# Designing a nanobody against ribosomal protein uS10

The site on small ribosomal subunit protein uS10 poses a mixed chemical problem. Hydrophobic side chains from a helix and nearby strands lie among charged residues and exposed backbone groups. A binder must cover the greasy surface without burying polar atoms that then lack a partner.

Target sequence: MQNQRIRIRLKAFDHRLIDQSTSEIVETAKRTGAQVRGPIPLPTRKERFTILISPHVNKDARDQYEIRTHKRLVDIVKPTEKTVDALMRLDLAAGVDVQISLG

Starting nanobody (VHH): QVQLQESGGGLVQAGGSLRLSCAASGNTRNLALSGWYRQAPGKEREFVAGILEDGTVYADSVKGRFTISRDNAKNTVYLQMNSLKPEDTAVYYCAALDDSIWKTYWGQGTQVTVSS

A model of the two together, with the target as the first chain:
């Protein structure tokens, strides 16, 4: 079990925030001597919805809104004890959903 | 909120063994990385062992002597410490990372004293 990789999946609505957090994770892992693959942008999830303007508005006059969820994947290959320690101590900004797993 | 509670510390002779336990309570659903740290008097807190879903990582100073394990049904992480040395004397802290909010929780610590 010692040749594992640490897989980190990031999601956020703000692309600038996700890129900042991804960079912090990558640089942290590199400082400990681990190899990093990625970051790999994953397909952006798009959710669209329509709001009907009412009342007194032509039914053909509609507003459409889009919520985008940006995704990134980072693999840390050959992590060391220093890598795990650094990740445990790392602070990330709010607004990014992160999932860490073995890949 | 997650609370971590260590137990199992104590006084032991060199060459002896202890088993530490770390029970997690609260919203434990997203704890992805758990581990043990230790802090000797006058030193910084140092990493000892960590456990992910199916993998473990050890500090070089404890490899082959310490074993980390987990019981998911009890939300408890263990550290089996064998062949203890006086330099293992420290307060041992449990830590767990909730990766959904990237927050690390710490226990209060349990004292381990290894006499020569």

Every structure here is a model, and every statement about binding rests on calculation, not experiment. Residues are numbered sequentially along each chain, not by an antibody scheme.

At the start, the binder's framework residues Y37 and F47 lie against the target helix carrying E81, V84, D85 and M88. CDR2 reaches target I6 and L102, while CDR3 meets the strand around target V98 and I100. Each mutant is built on, and compared with, the best design so far, called the working design. Mutations always refer to the binder.

## 1. A96->G and D99->E

With A96->G and D99->E, predicted affinity is essentially unchanged. In CDR3, glycine only grazes target M88, as alanine does. Glutamate keeps aspartate's charge, its packing on target Q99 and I100, and its hydrogen bond to the I100 backbone. Neither mutation is kept.

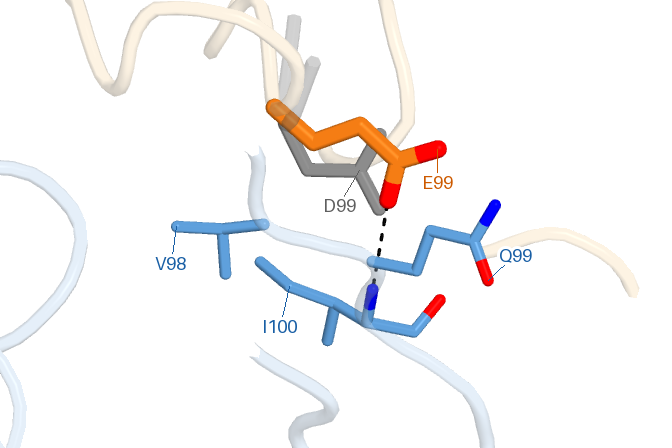
D99->E beside target V98, Q99 and I100, with the old side chain gray, the new one orange and target residues blue. The close-ups each come from a single predicted structure, whose polar contacts are dashed; the description keeps to bonds found in a majority of the models.

## 2. A32->L and S100->D

The pair A32->L and S100->D is expected to reduce affinity. Originally, A32 in CDR1 brushes target I100, and S100 in CDR3 pairs backbone to backbone with target V98. The mutant has no reliable pose. Leucine may crowd the interface, or aspartate may be repelled by target D97. The working design stands.

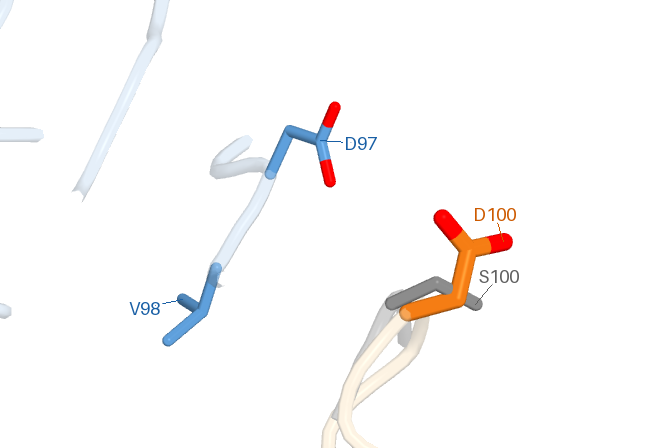
S100->D near target D97 and V98.

## 3. Y58->K and S100->A

Predicted affinity holds steady with Y58->K and S100->A. Position 58 in CDR2 stays at the fringe of target E81, so lysine gains no evident salt bridge. Alanine only skims target V96, D97 and V98, and the backbone bond to V98 disappears, as does the bond from binder W102 to target L87. The serine hydroxyl seems dispensable, but the pair is not adopted.

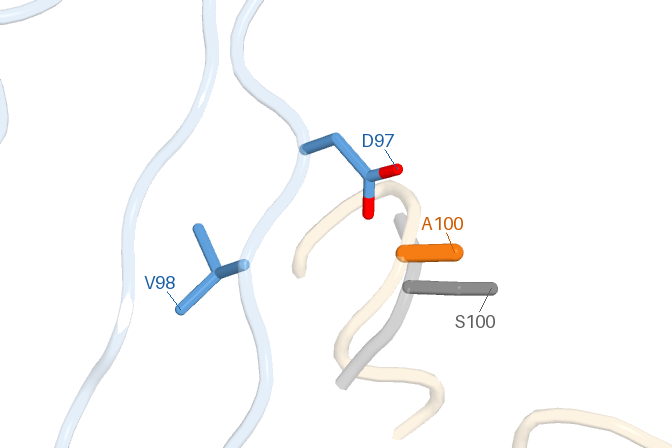
S100->A near target D97 and V98.

## 4. D99->Q

D99->Q raises predicted affinity. Glutamine preserves the hydrogen bond to the target I100 backbone and packs on target V98 and Q99, where aspartate packs on Q99 and I100. The similarly sized glutamate brought no gain in mutant 1, which suggests that the neutral amide matters more than length. An amide costs less to bury than a carboxylate and can donate hydrogen bonds. This mutant becomes the working design.

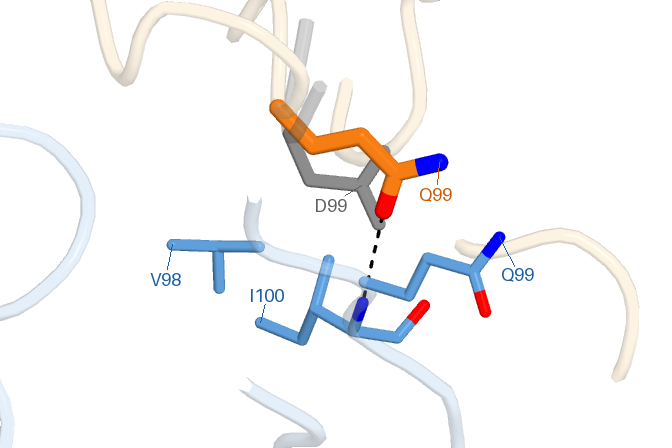
D99->Q with target V98, Q99 and I100.

## 5. D54->L

D54->L leaves predicted affinity about level. This CDR2 position packs on target L102 with either side chain. The mutant adds a backbone hydrogen bond to target Q4, and binder T104 now packs on target M88. Extra contacts evidently need not add up to a gain, and D54 stays.

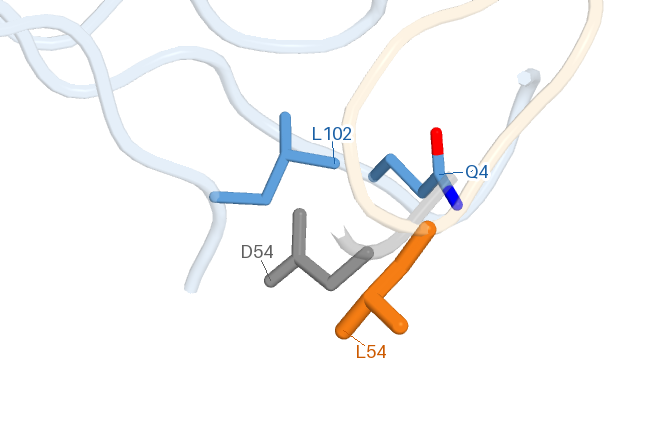
D54->L with target Q4 and L102.

## 6. L52->V and W102->D

Predicted affinity falls sharply with L52->V and W102->D. In the working design, L52 in CDR2 packs on target I100 and L102. W102 in CDR3 sits among target L87, L90, D91, L92, V98 and I100, hydrogen bonding to the backbones of L87 and L90. The mutant cannot be placed with confidence and is dropped. A charge in this hydrophobic pocket is the likelier cause, although the shorter valine may contribute.

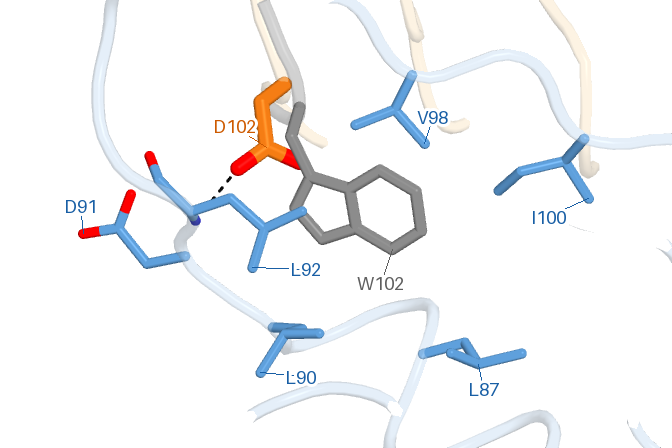
W102->D among target L87, L90, D91, L92, V98 and I100.

## 7. L33->V and W102->A

Combining L33->V and W102->A lowers predicted affinity. Valine in CDR1 keeps leucine's contact with target M88 but loses V84. Alanine reaches only target L92 and V98 and lacks the indole's hydrogen bonds. New contacts elsewhere, including binder L97 on target I100, apparently cannot repay the lost packing. Both mutations are discarded.

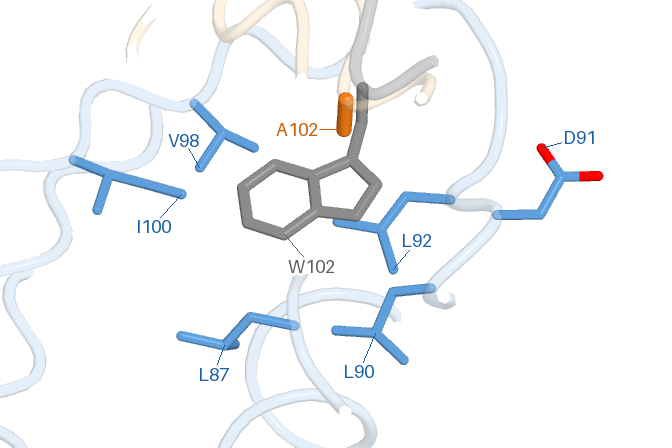
W102->A among target L87, L90, D91, L92, V98 and I100.

## 8. L97->Y and S100->N

L97->Y with S100->N is expected to reduce affinity greatly. Both CDR3 positions make only glancing contact beforehand, L97 with target M88 and S100 with target V96 through V98. No dependable pose emerges afterward, so the pair is set aside. Light contact need not mean spare room, and either larger side chain could distort the loop.

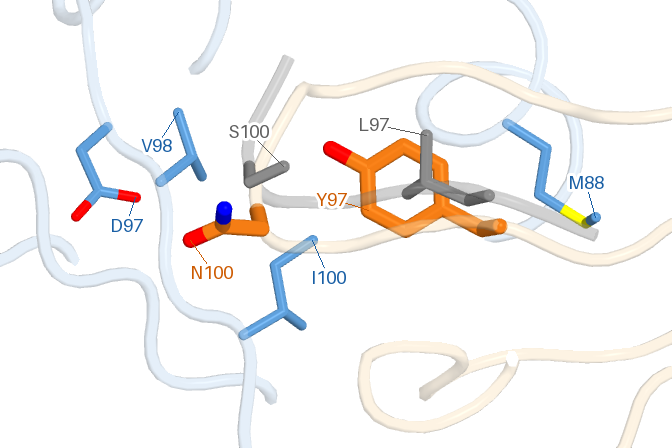
S100->N and L97->Y with target M88, D97, V98 and I100.

## 9. L33->I and L52->R

Predicted affinity rises with L33->I and L52->R. Isoleucine retains target M88 and trades V84 for I100, spanning helix and strand. Arginine packs on target I6 in place of I100 and L102, with no evident salt bridge. Binder A32 and T104 gain packing on target I100 and M88 respectively, while binder D60 loses its backbone bond to target E81. Neither mutation can be credited alone, and both enter the working design.

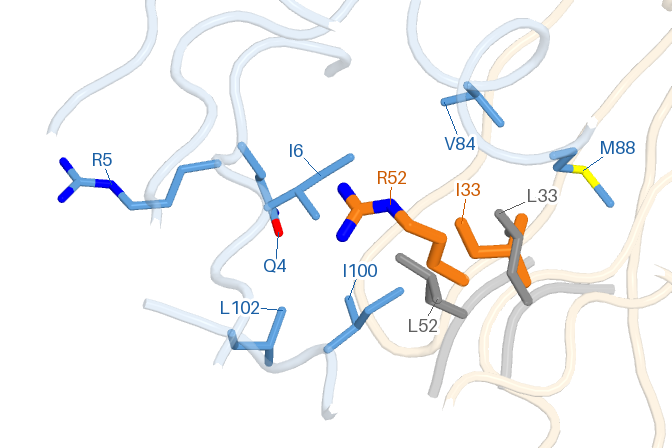
L52->R and L33->I with target I6, V84, M88, I100 and L102.

## 10. A59->K and W102->F

A59->K plus W102->F is expected to reduce affinity. Lysine in CDR2 turns a faint contact with target E81 into packing and a backbone hydrogen bond. Phenylalanine still packs on target L90, L92, V98 and I100, but loses L87. Lacking an indole NH, it also forfeits the bonds to the target backbone, which plausibly outweighs the gain at E81. Neither is retained.

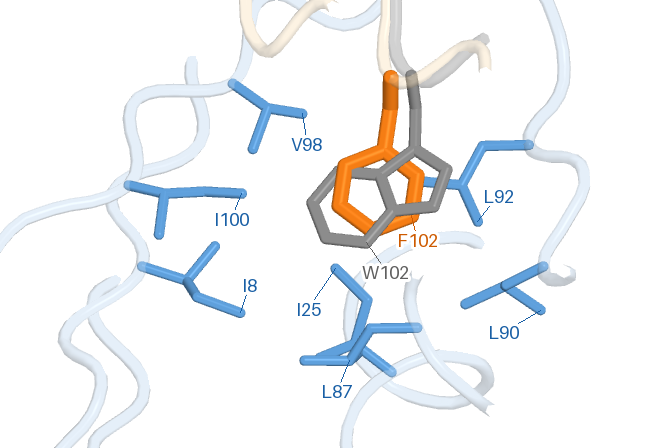
W102->F among target I25, L87, L90, L92, V98 and I100.

## 11. A96->W and W102->I

With A96->W and W102->I, predicted affinity falls steeply. The mutant yields no trustworthy complex and is abandoned. Tryptophan may not fit where alanine just reaches target M88, and isoleucine can match neither the broad face nor the hydrogen bonding of W102.

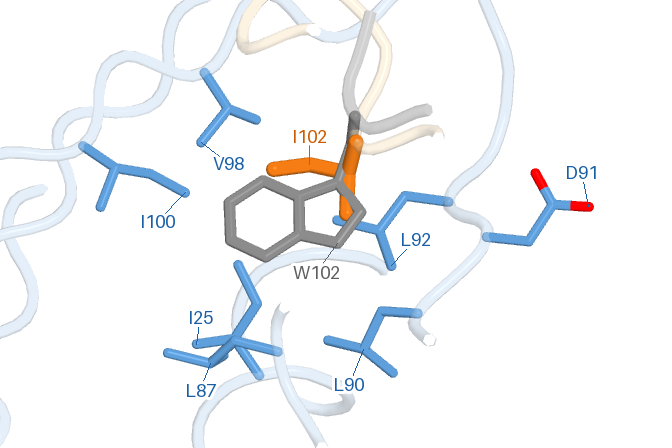
W102->I among target I25, L87, L90, L92, V98 and I100.

## 12. I33->Y and W102->F

I33->Y and W102->F bring a large fall in predicted affinity. The binding pose becomes uncertain. Because F102 still allowed a defined pose in mutant 10, suspicion falls on tyrosine, which may be too bulky where isoleucine fits against target M88 and I100. The working design is unchanged.

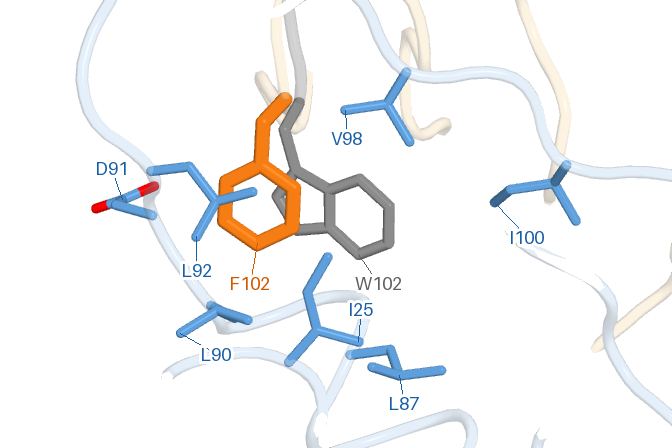
W102->F, laid onto the earlier design's pose, with target L87, L90, L92, V98 and I100.

## 13. A95->V and S100->T

Together, A95->V and S100->T are expected to reduce affinity substantially. The original CDR3 residues lie lightly against target M88 and V96 through V98 respectively, and the mutant has no convincing pose. These slight contacts do not explain the loss. Both replacements branch at the beta carbon and might strain the loop, and neither is kept.

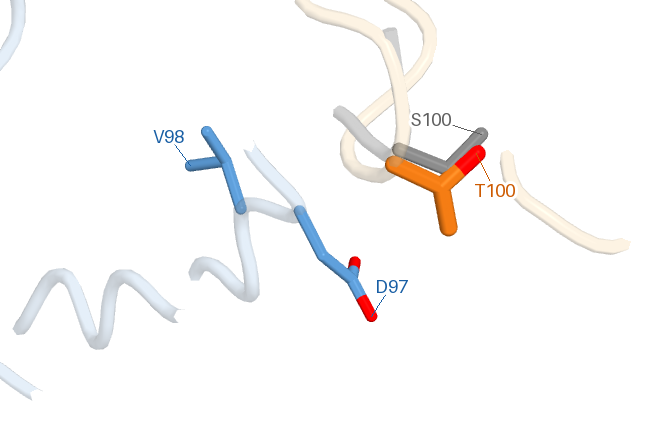
S100->T near target D97 and V98.

## 14. G35->W and W102->L

Predicted affinity falls far with G35->W and W102->L. G35 in CDR1 sits just within reach of target M88, so a large ring there may collide with the helix. Leucine, meanwhile, cannot supply the hydrogen bonds of W102. With no reliable pose, the two effects cannot be separated, and the mutant is dropped.

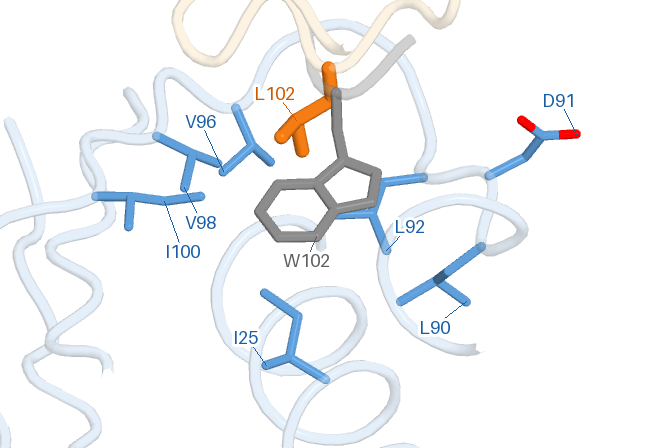
W102->L, laid onto the earlier design's pose, with target I25, L90, L92, V98 and I100.

## 15. A95->P and L97->R

A95->P with L97->R lowers predicted affinity markedly. Both original residues brush target M88, and L97 also skims target I100. The mutant's placement is unresolved. Proline could disrupt the strand leading into CDR3, while arginine brings charge toward a hydrophobic surface. Neither goes forward.

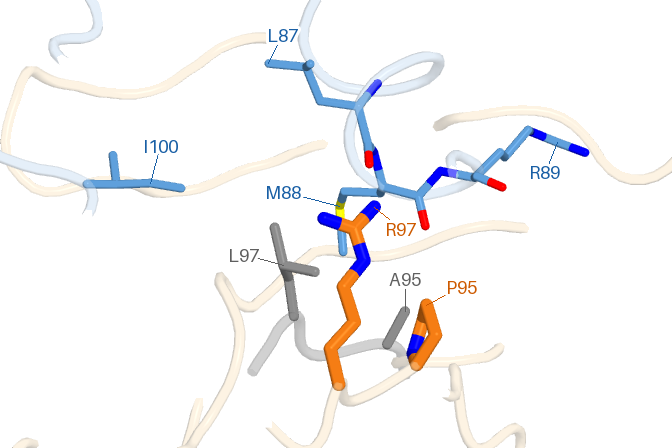
L97->R and A95->P, laid onto the earlier design's pose, with target L87, M88, R89 and I100.

## 16. R52->I and V57->T

R52->I and V57->T are expected to enhance affinity greatly. Where arginine packs on target I6 alone, isoleucine also covers M1 and L102, a good match for this nonpolar patch. Threonine, also in CDR2, keeps valine's shape and its packing on target E81 and V84, adding contact with M1 and a hydrogen bond to the E81 backbone.

Nearby, binder E53 packs on target S101 and bonds to the L102 backbone, while binder D54 loses its contact with L102. Binder W102 now reaches target I25. The gain belongs to the pair, and both mutations are kept.

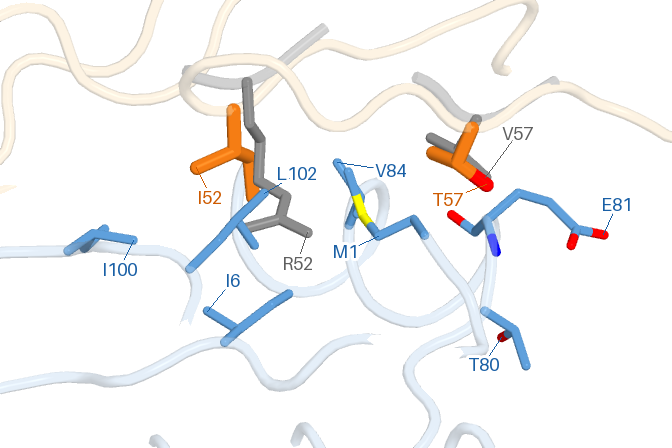
V57->T and R52->I with target M1, I6, E81, V84 and L102.

## What the target wants from a binder

Mutant 16 is the best design overall, carrying L33->I, L52->I, V57->T and D99->Q relative to the start. Its interface is confidently modelled, and its predicted affinity is far above the starting design's.

Final sequence: QVQLQESGGGLVQAGGSLRLSCAASGNTRNLAISGWYRQAPGKEREFVAGIIEDGTTYADSVKGRFTISRDNAKNTVYLQMNSLKPEDTAVYYCAALDQSIWKTYWGQGTQVTVSS

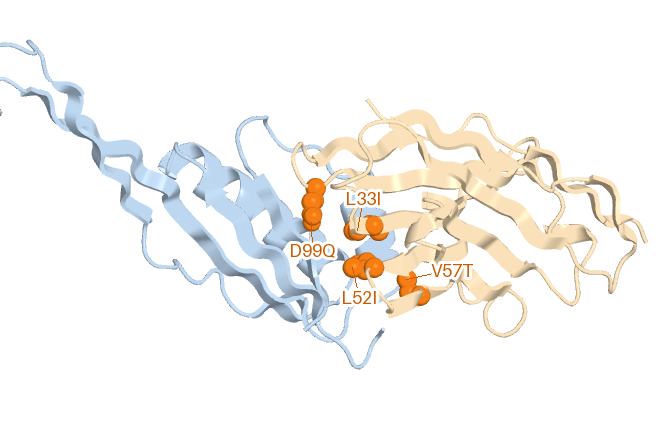
The final complex, with the target pale blue, the binder pale orange and side chains that differ from the start as orange spheres.

The predictions favor tryptophan at binder position 102, filling the pocket around target L87, L92, V98 and I100 and bonding to the L90 backbone. Every mutant replacing it fares worse, though each carries another mutation too. They also favor isoleucine at binder positions 33 and 52, covering target M88 and I100 and the patch of M1, I6 and L102 respectively.

Neutral polar side chains suit the exposed target backbone, with binder Q99 bonding to target I100 and binder T57 to target E81. Binder Y37, F47 and R45 hold the region from target E81 to R89, although they are never varied.

The paired mutants suggest avoiding bulky rings at binder positions 33, 35, 96 and 97, proline or branching at 95, and anything larger than serine at 100. Overall, the models favor closely fitted hydrophobic packing, edged by neutral hydrogen bonds to the target's backbone.